Q: The target is a DUF4142 domain-containing protein from Mucilaginibacter.

Target sequence: MKKVIYFLSGVALFGFASCMNNKPAKNYNQLVDEATSSFIKQGLEAGQTEIKASKIAETNSKNPRVISFAKMMIADHSQAGDELEKIAINNRVRGEDSISTVHQQNISDLTNLSGNKFDKAYMQMMVADHRDAVKLFTEATKNQNEDILKFAKKTLPVLQTHLDSANAVSASLK

Starting minibinder: MPDKEIIKKIARNVKNRIMNGMDDKIFARHVKFLLDLAGIPEEKYDEIIERLMALPPKDYSDEELMEKVEEIIGEVLQ

Computed backbone of the complex, before any changes:
Amino acid sequence: MKKVIYFLSGVALFGFASCMNNKPAKNYNQLVDEATSSFIKQGLEAGQTEIKASKIAETNSKNPRVISFAKMMIADHSQAGDELEKIAINNRVRGEDSISTVHQQNISDLTNLSGNKFDKAYMQMMVADHRDAVKLFTEATKNQNEDILKFAKKTLPVLQTHLDSANAVSASLK
Amino acid sequence: MPDKEIIKKIARNVKNRIMNGMDDKIFARHVKFLLDLAGIPEEKYDEIIERLMALPPKDYSDEELMEKVEEIIGEVLQ
Repeated sequence: MKKVIYFLSGVALFGFASCMNNKPAKNYNQLVDEATSSFIKQGLEAGQTEIKASKIAETNSKNPRVISFAKMMIADHSQAGDELEKIAINNRVRGEDSISTVHQQNISDLTNLSGNKFDKAYMQMMVADHRDAVKLFTEATKNQNEDILKFAKKTLPVLQTHLDSANAVSASLK
Repeated sequence: MPDKEIIKKIARNVKNRIMNGMDDKIFARHVKFLLDLAGIPEEKYDEIIERLMALPPKDYSDEELMEKVEEIIGEVLQ
């Protein structure tokens, strides 16, 4: 925030609008930073949720298609998570220490299931979480921060493909 | 030959790589997953993926891309 620049444009006794039309650092940086911070934290939390749930699927499922989907989730979300962590560092955003309470409950509910009941619950969670992720990343393609914009545009098609694959595996369960 | 629904999903992944910047490792993982769903032998995966990645970058119609995917898989399976 650079008040000196506003001063140069406003000898002014009135330059209220003049004082506000300055260049490099505006108060709106905090609002852009908040949208950027919120996206990064939600994205990191969601990716950690998908990895954690999918590691449980590797243990609790005996369905080869569910296990294969879970391995893809772990690999893809680990790769996207590593990229988003670099974006977080570049933007001075600290990720959350743990996943959300809602997602912790979803994972707890999965942990005690096995067989077909596990498979259905896990795939339903993957469909729901990826619908939410598609909405989050679609909004992020409108973000003014170039790191966020580029990451969201690159990652959104991946999430849409995950959603399509989750639906395909879910349909195969019956 | 994979069913038409799987061919369509593979074509979407090819389009995402060409048009939307999908990472090559992610592309390969998604295609391998779809080929496995279709029962394609694992030893064929790398050749199919290599030929899909060699498609010229242009704005294919969905029908063109499905035809290209089907052609490549068919040739590799012969």

A: All structures and binding outcomes here are computational estimates, and none has been measured.

Q: What's the verdict on R29Y?

A: Unfavourable, with much weaker predicted binding. R29, in the binder's second helix, forms a salt bridge with target D76, hydrogen-bonds to Q79 and rests against A75. Tyrosine cannot supply that positive charge, and the variant has no reliable modelled placement.

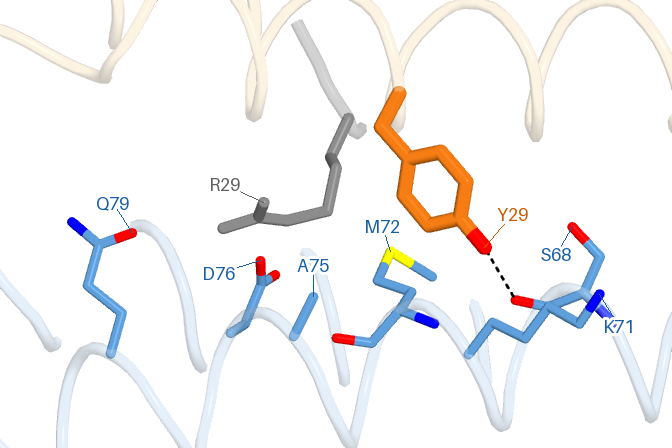
R29Y near target M72, A75, D76 and Q79, with the old side chain gray, the new one orange and target residues blue. The close-ups each come from a single predicted structure, whose polar contacts are dashed; the text follows the consensus of the predictions, so the two can differ.

Q: Should I expect D23Y to leave binding intact, or change it?

A: Change it, much for the worse, by prediction. D23, in the loop between the binder's first two helices, hydrogen-bonds to target Q79. With tyrosine the docking becomes uncertain, perhaps because a bulky ring suits this small polar position poorly.

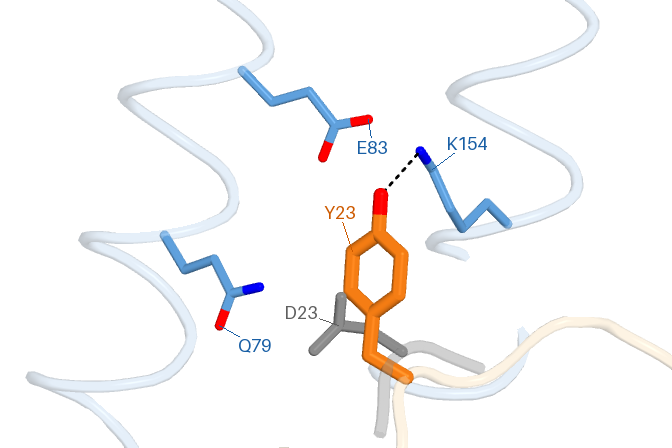
D23Y with target Q79, E83 and K154.

Q: I only have budget for variants that improve binding. Does R29Q qualify?

A: It doesn't; predicted binding drops sharply, and no convincing complex emerges. Glutamine can hydrogen-bond, but it is shorter than arginine and uncharged, suggesting that polarity alone cannot replace the salt bridge to target D76.

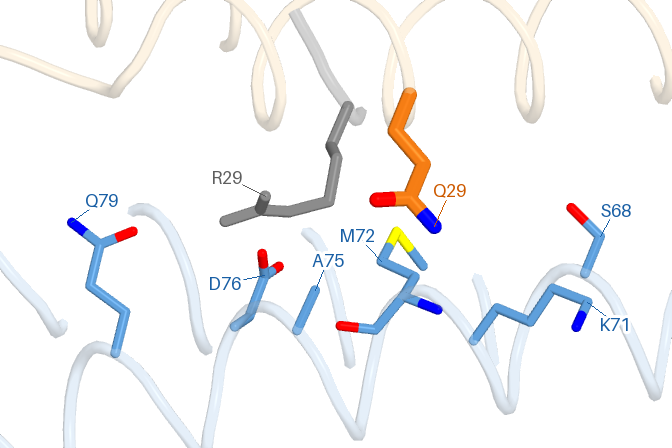
R29Q with target A75, D76 and Q79.

Q: Does N13Y give the target a stronger partner than the running best?

A: No, a far weaker one in the predictions. N13, in the binder's first helix, only grazes target T161. Tyrosine may be too large there, but the variant's placement is too uncertain to show the cause.

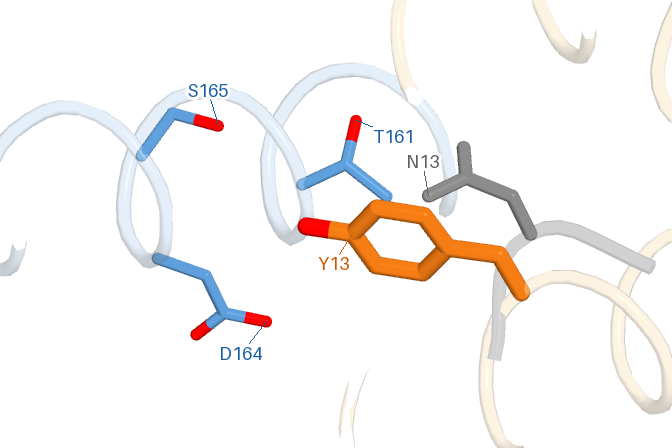
N13Y with target T161, D164 and S165.

Q: What's the verdict on G21V?

A: Unfavourable, with weaker predicted binding and no dependable docking. The binder's G21 only brushes target K154, so contacts explain little. Glycine allows backbone turns that branched valine resists, which may matter in this loop.

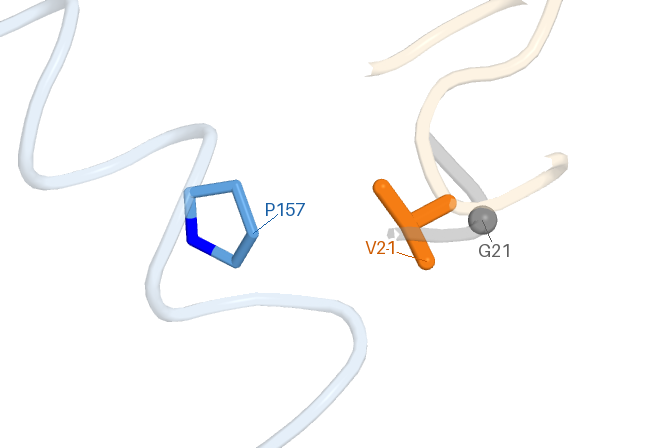
G21V with target P157.

Q: Should I expect R29M to preserve binding, or change it?

A: Expect a large change for the worse, with no settled position on the target. Methionine is long and flexible like arginine, but offers target D76 no charge, so reach alone seems insufficient.

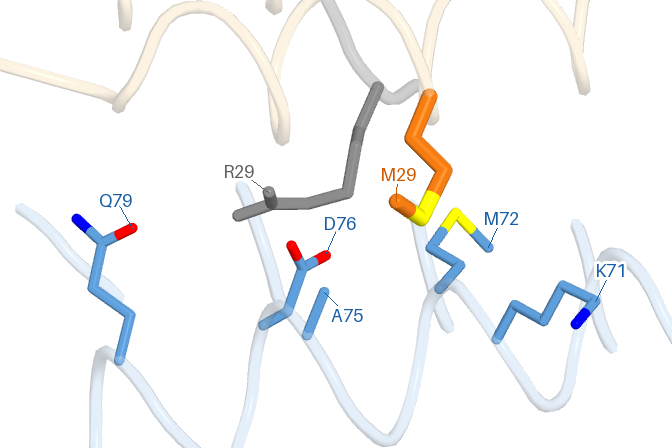
R29M with target M72, A75, D76 and Q79.

Q: Does K9I qualify for my budget?

A: It qualifies; predicted binding goes up. K9, in the binder's first helix, only skims target D164 and A168, whereas isoleucine packs against D164. A compact nonpolar group may fit better than a flexible lysine that makes no salt bridge. Although binder I26 stops packing against target D76, this variant becomes the running best.

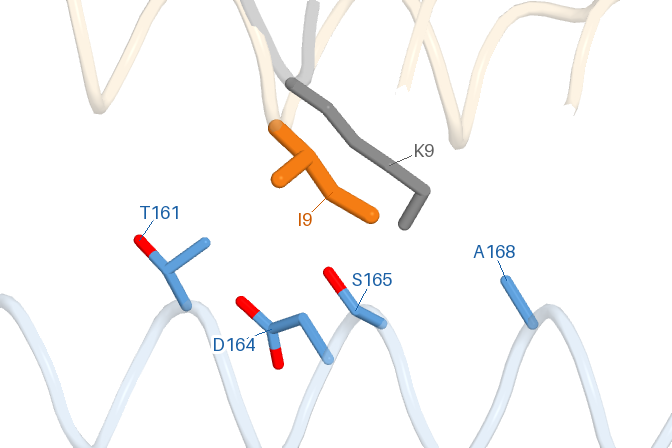
K9I with target D164 and A168.

Q: Does adding F33I make a stronger partner?

A: No, a much weaker one by prediction. F33, in the binder's second helix, nestles among target S68, F69, M72, S165 and V169. Smaller, branched isoleucine probably cannot fill that largely nonpolar site, and the binding arrangement becomes doubtful.

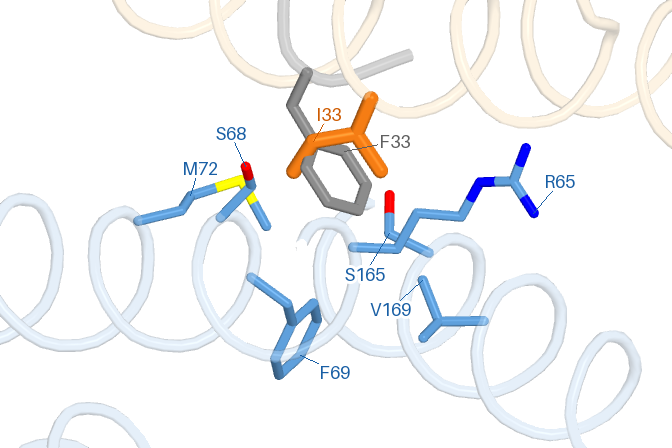
F33I with target S68, F69, M72, S165 and V169.

Q: What's the verdict on R29E?

A: Unfavourable, with far weaker computed binding. In the running best, R29 lies against target M72 and A75 and pairs with D76. Glutamate keeps no consistent contact, plausibly because it brings a negative charge toward another.

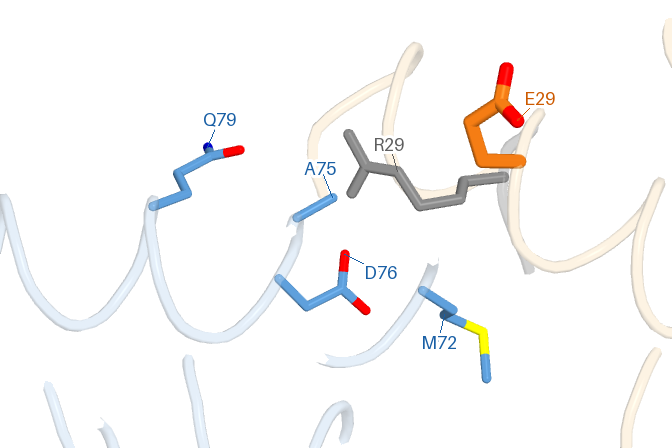
R29E with target M72, A75 and D76.

Q: Should I expect N16F to leave binding intact, or change it?

A: Change it, much for the better, by prediction. Both side chains pack against target P157 from the binder's first helix, but an aromatic face probably covers proline's nonpolar ring better than a small amide does. Binder M22 also gains contact with P157, while F33 loses target V169. N16F joins K9I in the running best.

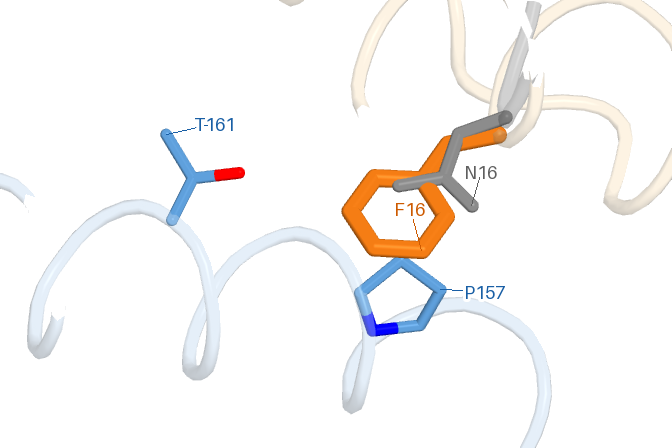
N16F with target P157 and T161.

Q: Does L37A earn a place in my budget?

A: It doesn't; predicted binding falls steeply. L37, in the binder's second helix, leans on target R65. Alanine still touches that residue, but presumably buries much less of its long side chain.

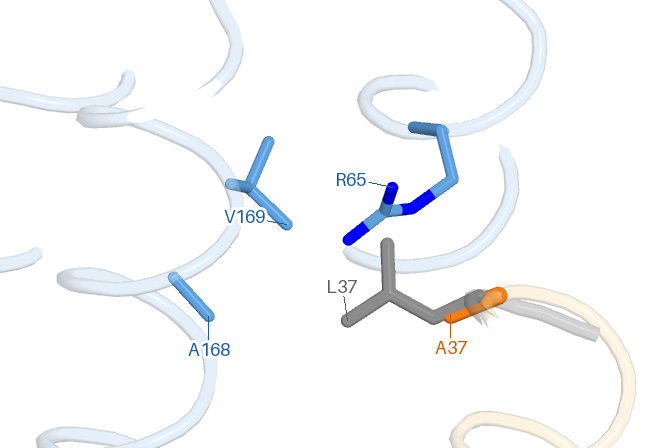
L37A with target R65, A168 and V169.

Q: Does I26R make a stronger partner than the running best?

A: No, a far weaker one computationally. I26, in the binder's second helix, packs against target Q79 and V158. Arginine keeps these contacts and adds a salt bridge and backbone hydrogen bond with D76, while binder M22 loses target V158. Burying another charge beside binder R29, which already pairs with D76 in the running best, may cost more than the new bonds repay.

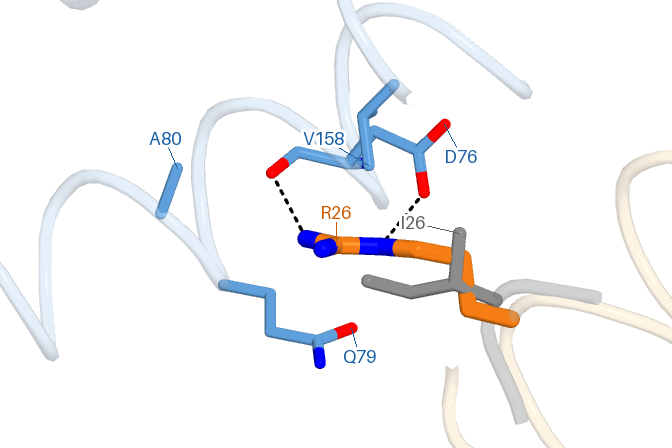
I26R with target D76, Q79 and V158.

Q: What's the verdict on F16M?

A: Unfavourable, with much weaker predicted binding. Methionine still meets target P157, so the partner is unchanged. The likely difference is shape, since a flexible chain lacks phenylalanine's flat, rigid face.

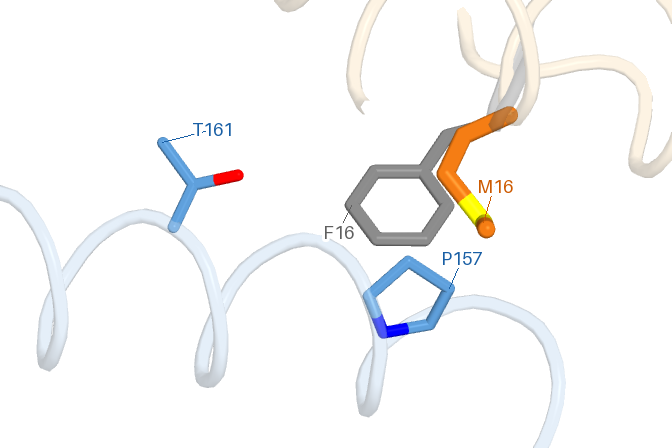
F16M with target P157 and T161.

Q: Should I expect F33M to preserve binding, or change it?

A: Expect a large change for the worse. Methionine retains target S68, F69, M72 and S165, and binder L37 even gains target A168. Those contacts don't explain the drop, but together with F33I it suggests that the site prefers an aromatic ring.

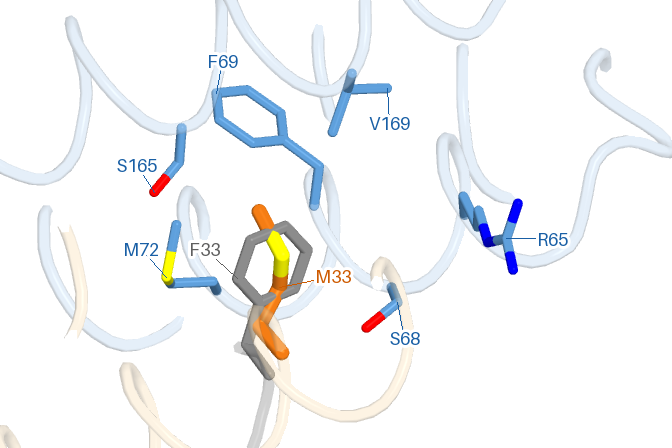
F33M with target S68, F69, M72 and S165.

Q: Does R29D qualify as an improvement?

A: It doesn't; predicted binding goes down heavily. Short, acidic aspartate loses the salt bridge to target D76 and the packing on M72 and A75, despite binder F33 regaining target V169. Every replacement tried here removes the positive charge, the likeliest shared cause.

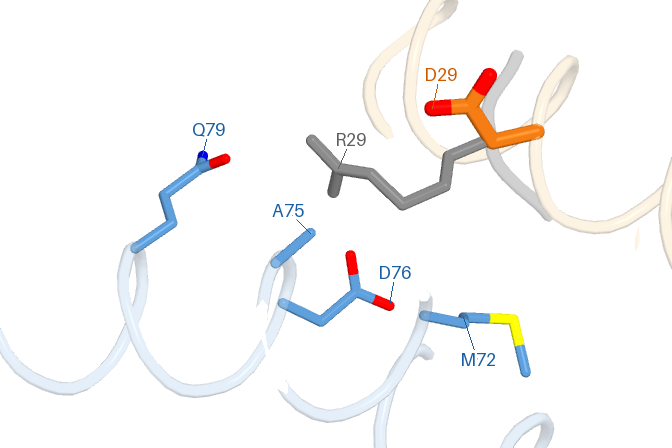
R29D with target M72, A75 and D76.

Q: Does F16L give the target a stronger partner?

A: No, a much weaker one in the predictions. Leucine still reaches target P157, but binder M22 loses target V158. As with methionine, being nonpolar seems insufficient without the ring.

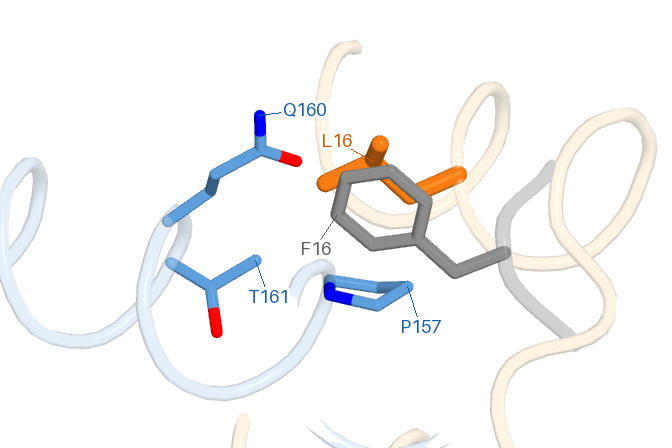
F16L with target P157, Q160 and T161.

Q: What's the verdict on R12Q?

A: Favourable: predicted binding improves, and the mutation is kept. R12, in the binder's first helix, forms a salt bridge with target D164, which glutamine only grazes. The contacts don't explain the gain, though an exposed salt bridge may be worth little when water competes for both charges.

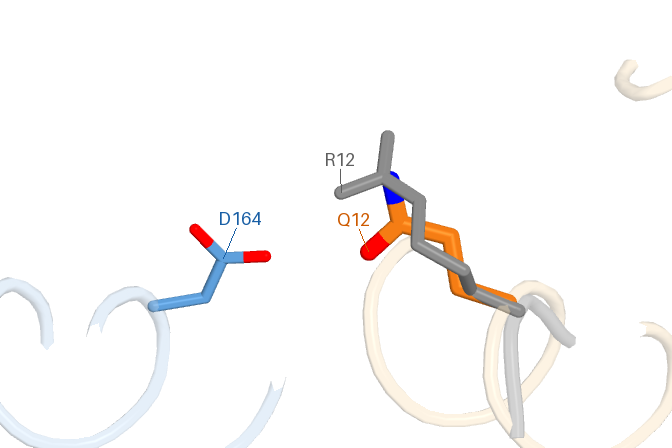
R12Q with target D164.

Q: Which design is best overall?

A: The one combining K9I, R12Q and N16F, with a confidently modelled interface and far better predicted binding than the start.

Final sequence: MPDKEIIKIIAQNVKFRIMNGMDDKIFARHVKFLLDLAGIPEEKYDEIIERLMALPPKDYSDEELMEKVEEIIGEVLQ

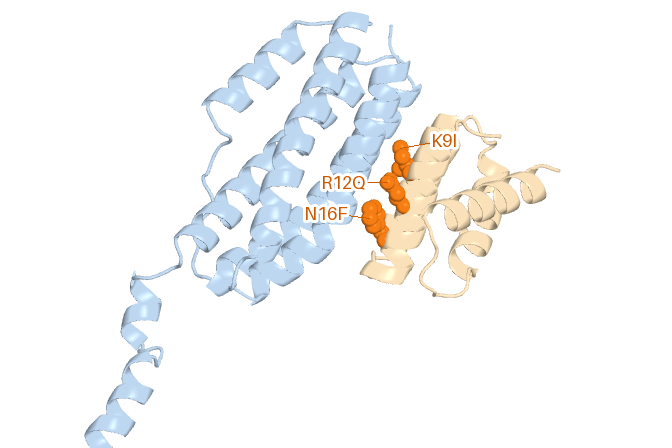
The final complex, with the target pale blue, the binder pale orange and side chains that differ from the start as orange spheres.

Q: What does this target want from a binder?

A: The predictions favour aromatic rings at binder positions 16, against target P157 and Q160, and 33, among S68, F69, M72 and S165. They favour arginine at 29 to pair with target D76. Nonpolar packing comes from binder I9 against target D164, I26 against Q79 and V158, and L37 against R65 and V169. Near D164, neutral glutamine at 12 is preferred to arginine.

Binder N13 hydrogen-bonds to target T161 in the final model. H30 hydrogen-bonds to target D76, and binder N20 and M22 rest against P157, though these positions were never varied.

The predictions argue against neutral or acidic replacements at 29, nonaromatic ones at 16 or 33, arginine at 26, alanine at 37, valine at 21 and tyrosine at 13 or 23.